Minibinder design against Trichomonas vaginalis gamma-glutamylcyclotransferase

The binder covered a mostly helical surface of Trichomonas vaginalis gamma-glutamylcyclotransferase, where exposed hydrophobic side chains lay among charged ones. All structures and binding effects described here were computed, and none was measured in a laboratory.

Target sequence: MEVQYELDVEKAKTEDEFYYYFAYGSNMNLEQMAFRCPQSIKVGHGVMKDYHVVEALYADIDASEGNIVNGLVWKVNSNDLASLDKYEGFPKRYFRFITPITVSDKEIHCVVYKMTDECRKERSGKEYPEAYRLRCRKGAEDNSIPSAF

Starting binder sequence: QYDLSTNEGKTVAVARLIRDFIEGRKTEEEVLEILKESPEARQYFLDGLKFYDKNATGTPLGEEYAETGDSEIIFQAFLESRLKNPEEFKVF

The site comprised the target's L30–R36 helix, the following loop at P38, strand residue K42, Y87, and a helix spanning E130–K138. The 92-residue binder met it mainly through helices 1 and 5. Each candidate was compared with the parent sequence, the best design up to that point. All changes were made in the binder.

Candidate 1. E8->F, R16->K and L83->E ranked far worse, and the complex could not be modelled with confidence. In the parent, helix 1 had used E8 for a salt bridge to target K42 and R16 for hydrogen bonds to the backbone of target P38 and S40. L83, on helix 5, had rested against target L134, R135 and K138. Phenylalanine cannot form that bridge, lysine offers fewer hydrogen-bonding groups, and glutamate puts charge beside a leucine. Any of these could have mattered.

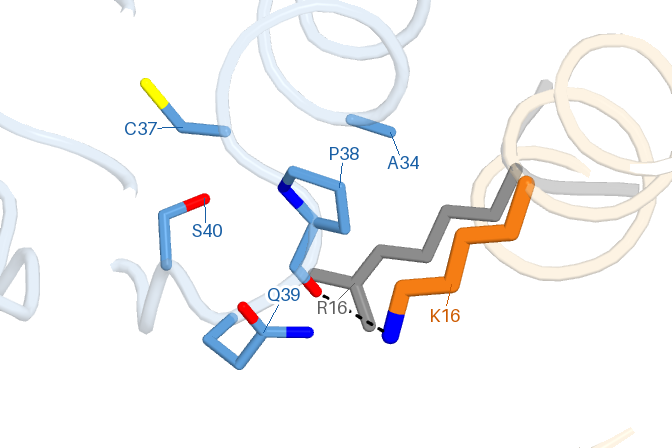
R16->K near target A34 and P38–S40, with the old side chain gray, the new one orange and target residues blue. Each close-up shows one of several predicted models, with close polar atoms joined by dashes; the text counts only contacts that most of the models share.

Candidate 2. With S71->G and L79->F on helix 5, computed binding went down. L79 had lain against target E31, Q32 and R135, whereas the phenylalanine met E31 and F35. Position 71 lost its faint contact with target F35, binder F75 left E31, and binder Q76 lost its hydrogen bond to Q32. The larger ring may have displaced its neighbors, or glycine may have loosened the helix. The parent sequence was retained.

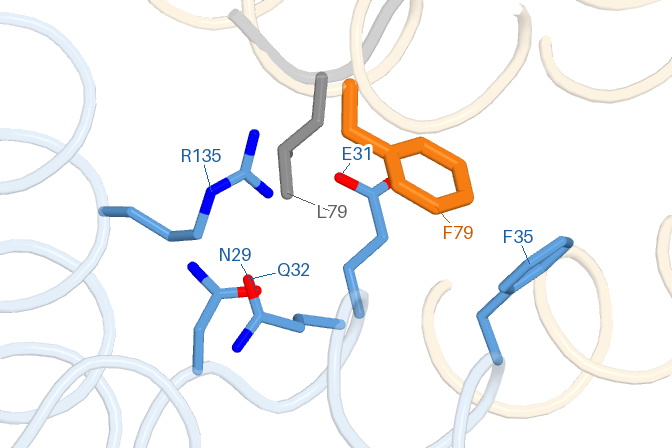
L79->F with target E31, Q32, F35 and R135.

Candidate 3. A15->V was computed to be favorable. On helix 1, alanine had reached only target E31, while valine also touched A34 and F35. Binder V12 gained contact with target L30, although binder Y44 stopped leaning against E31. The added methyl groups probably filled spare room over a hydrophobic patch. This became the parent sequence.

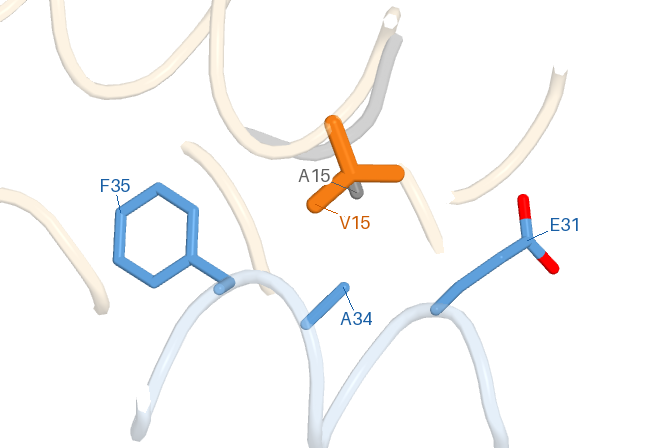
A15->V with target E31, A34 and F35.

Candidate 4. After D70->Y, the modelled interface deteriorated sharply, and the change was discarded. In the parent, this loop aspartate had formed a salt bridge with target K86, while tyrosine found no lasting partner. Losing the charge pair was a plausible cause, though aspartate may also have helped shape the loop before helix 5.

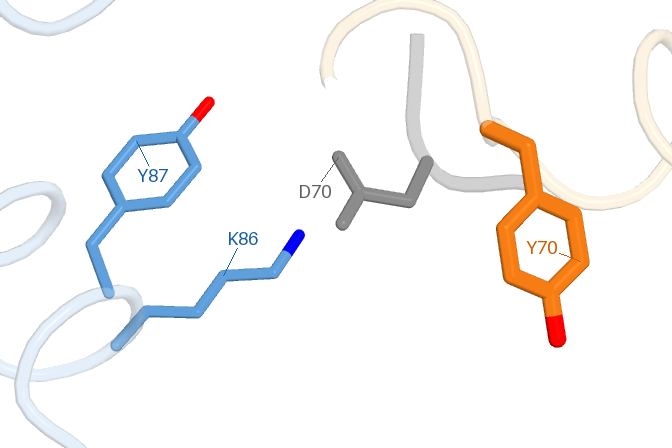
D70->Y with target K86 and Y87.

Candidate 5. R16->E with E80->Q ranked much worse, leaving the binder's placement uncertain. Glutamate cannot donate the hydrogen bonds that R16 had made to the target backbone at P38 and S40. That looked more disruptive than neutralizing E80, which had only touched target A131 from helix 5, but the effects were not separated.

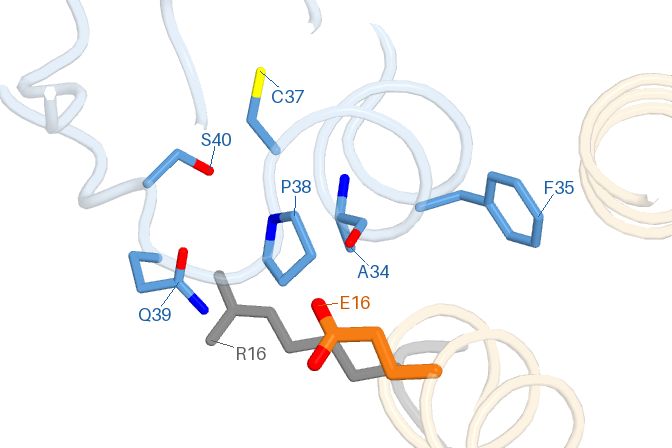
R16->E, overlaid on the parent's pose, with target A34, F35 and C37–S40.

Candidate 6. E72->Q, L79->R and E80->I, all on helix 5, were computed to be strongly unfavorable. No reliable arrangement emerged. E72 had held a salt bridge with target R36 and a hydrogen bond with Y87, and glutamine lacks the charge for the former. Arginine at 79 would bring positive charge near target R135, and isoleucine at 80 would alter the contact with A131. No single cause could be assigned.

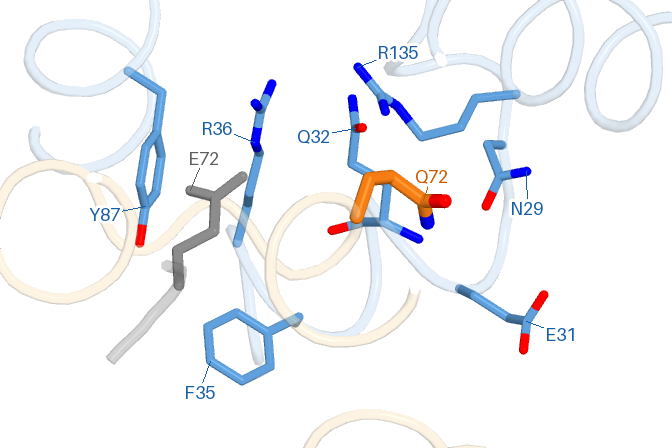
E72->Q, overlaid on the parent's pose, with target F35, R36, Y87 and nearby residues.

Candidate 7. V12->I left computed binding about level. Valine on helix 1 had contacted target L30, while isoleucine only grazed A34, and binder R16 lost its own contact with A34. The extra carbon apparently bought nothing, and the parent sequence stood.

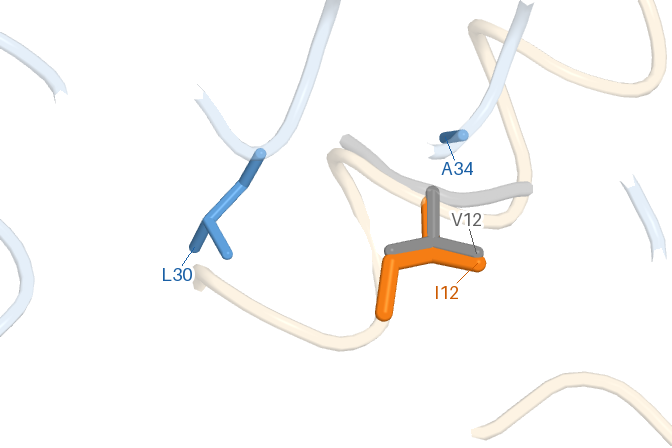
V12->I with target L30 and A34.

Candidate 8. For R16->E, E72->L and F75->M, computed binding fell steeply, with no dependable model of the complex. The changes removed R16's hydrogen-bond donors, E72's polar links to target R36 and Y87, and the helix 5 ring that had covered target E31 and F35. Both main helices were altered, so their contributions could not be told apart.

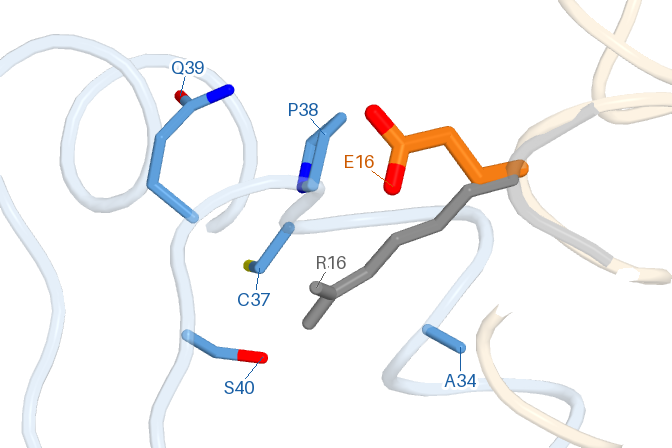
R16->E, overlaid on the parent's pose, with target A34 and C37–S40.

Candidate 9. V12->I, E64->K and Q76->M together ranked better and were carried forward. I12 kept the contact with target L30, and position 64, on helix 4, stayed clear of the target with either residue. On helix 5, Q76 had hydrogen-bonded to target Q32 and R135, whereas methionine simply lay against Q32. Binder Y44 again leaned on E31. Since V12->I alone had been neutral, the other changes were likelier contributors, but the contacts did not clearly explain the gain.

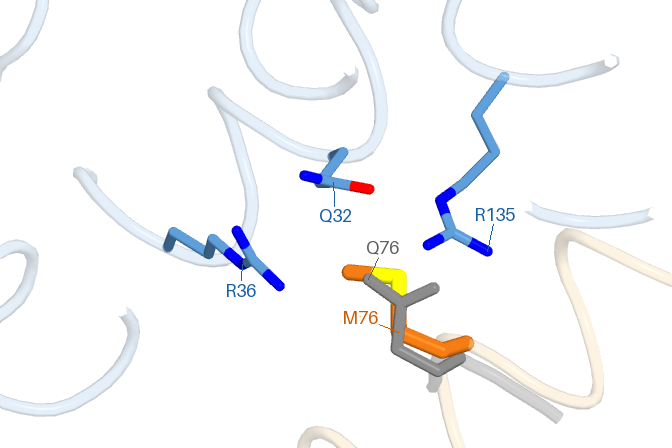
Q76->M with target Q32, R36 and R135.

Candidate 10. With R16->H and E80->Y, the modelled interface improved. Histidine hydrogen-bonded to the target backbone at A34 and P38, in place of arginine's P38 and S40, and nestled against both partners. Where E80 had touched only target A131, tyrosine spread across E130, A131 and L134 and hydrogen-bonded to E130. Binder Y44 eased away from E31, and L79 from Q32. Each ring combined surface coverage with hydrogen bonding, so either could have supplied the gain. Both entered the parent sequence.

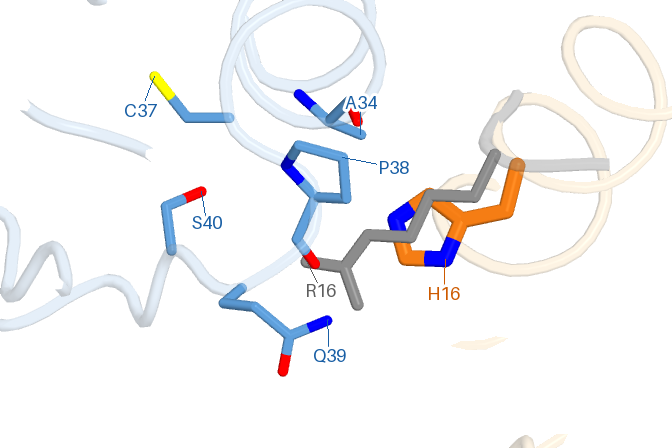
R16->H with target A34 and C37–S40.

Candidate 11. H16->I ranked far worse, and the binder had no well-defined position. Isoleucine's side chain cannot replace histidine's hydrogen bonds to the backbone of target A34 and P38. Because this change came alone, it suggested that the site needed a suitably placed donor, although isoleucine's branched shape may also have fitted poorly.

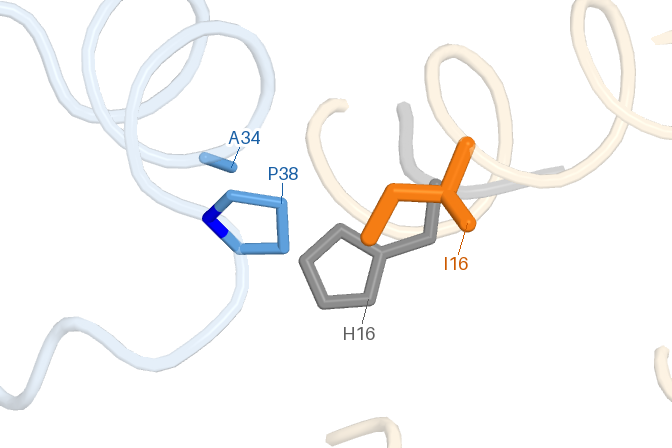
H16->I, overlaid on the parent's pose, with target A34 and P38.

Candidate 12. E8->M, T11->A and F75->L sent computed binding far down, with no trustworthy docking. Methionine gave up the salt bridge to target K42, alanine shortened a helix 1 side chain that had touched target L30 and E31, and leucine removed the ring beside F35. The losses may have added up, but none was tested alone.

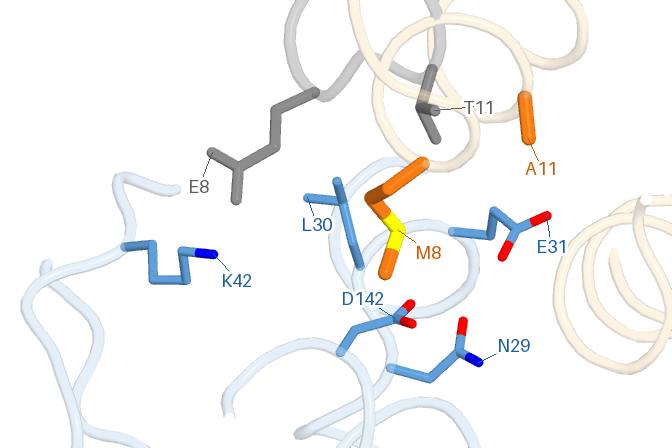
E8->M and T11->A, overlaid on the parent's pose, with target L30, E31, K42 and nearby residues.

Candidate 13. S71->A, F75->Q and R82->F were computed to be highly unfavorable, and the binding geometry was unresolved. S71 had only brushed target F35, but F75 had covered E31 and F35, and R82 had formed a salt bridge with E31. Stripping ring and charge from this part of helix 5 probably left E31 poorly accommodated.

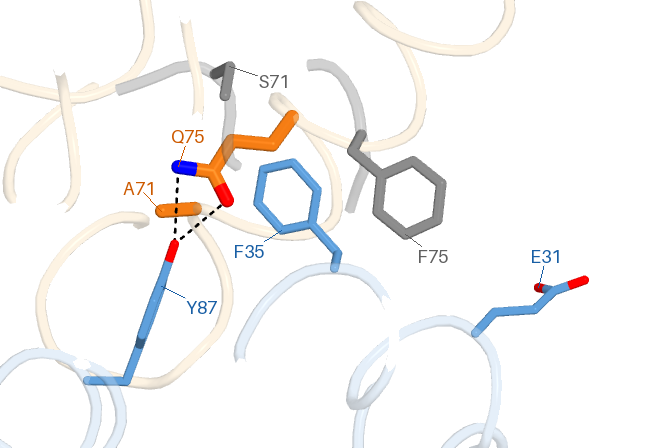
F75->Q and S71->A with target E31, F35 and Y87.

Candidate 14. The reversal I12->V ranked about the same. Both residues contacted target L30, which agreed with candidate 7 in suggesting that either branched side chain sufficed. The parent sequence kept isoleucine.

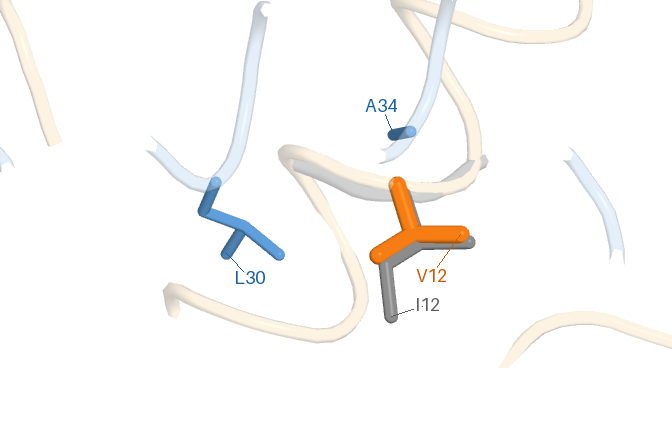
I12->V with target L30 and A34.

Candidate 15. Under T11->I, H16->R and E72->D, the modelled interface deteriorated badly, and no convincing complex formed. Isoleucine removed T11's hydroxyl near target L30 and E31. Aspartate kept E72's charge but may have been too short to reach target R36 and Y87. Arginine had hydrogen-bonded to the target backbone in earlier parents, making it a less obvious cause, though the changes were not separated.

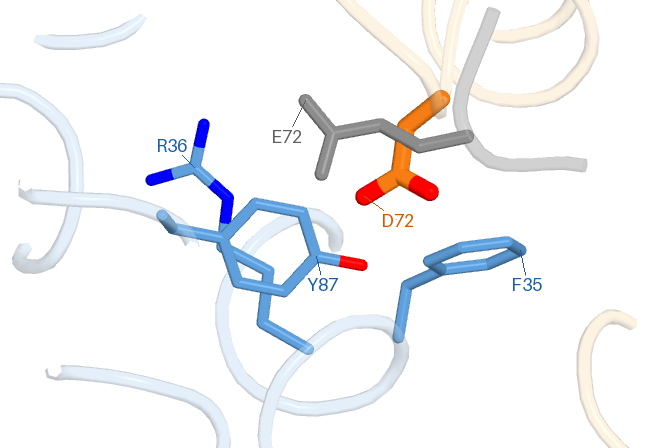
E72->D, overlaid on the parent's pose, with target F35, R36 and Y87.

The best design was candidate 10, carrying V12->I, A15->V, R16->H, E64->K, Q76->M and E80->Y. It ranked far better than the start, with a confidently predicted interface that also included a salt bridge from binder K84 to target E130.

Final binder sequence: QYDLSTNEGKTIAVVHLIRDFIEGRKTEEEVLEILKESPEARQYFLDGLKFYDKNATGTPLGEKYAETGDSEIIFMAFLYSRLKNPEEFKVF

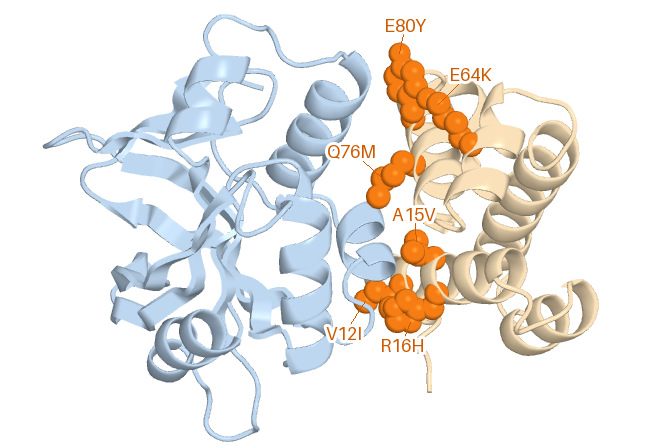
The final complex, with the target pale blue, the binder pale orange and side chains that differ from the start shown as orange spheres.

The predictions favored a binder that covered the target's L30–F35 patch with compact hydrophobic side chains and paired the surrounding charges. On binder helix 1, that meant valine at 15, valine or isoleucine at 12, and a donor such as histidine or arginine at 16 for the target backbone. Single changes argued against isoleucine at 16 and against trading D70, the partner of target K86, for tyrosine.

Support for other positions came from combined changes and modelled contacts. The favored design placed binder F75 against target F35, M76 against Q32, L79 against E31 and R135, and Y80 and L83 along the E130–K138 helix. It paired binder E8 with target K42, E72 with R36, and R82 with E31. Combinations that removed those charges, shortened E72, replaced F75 or enlarged L79 all ranked worse, so the predictions favored avoiding them.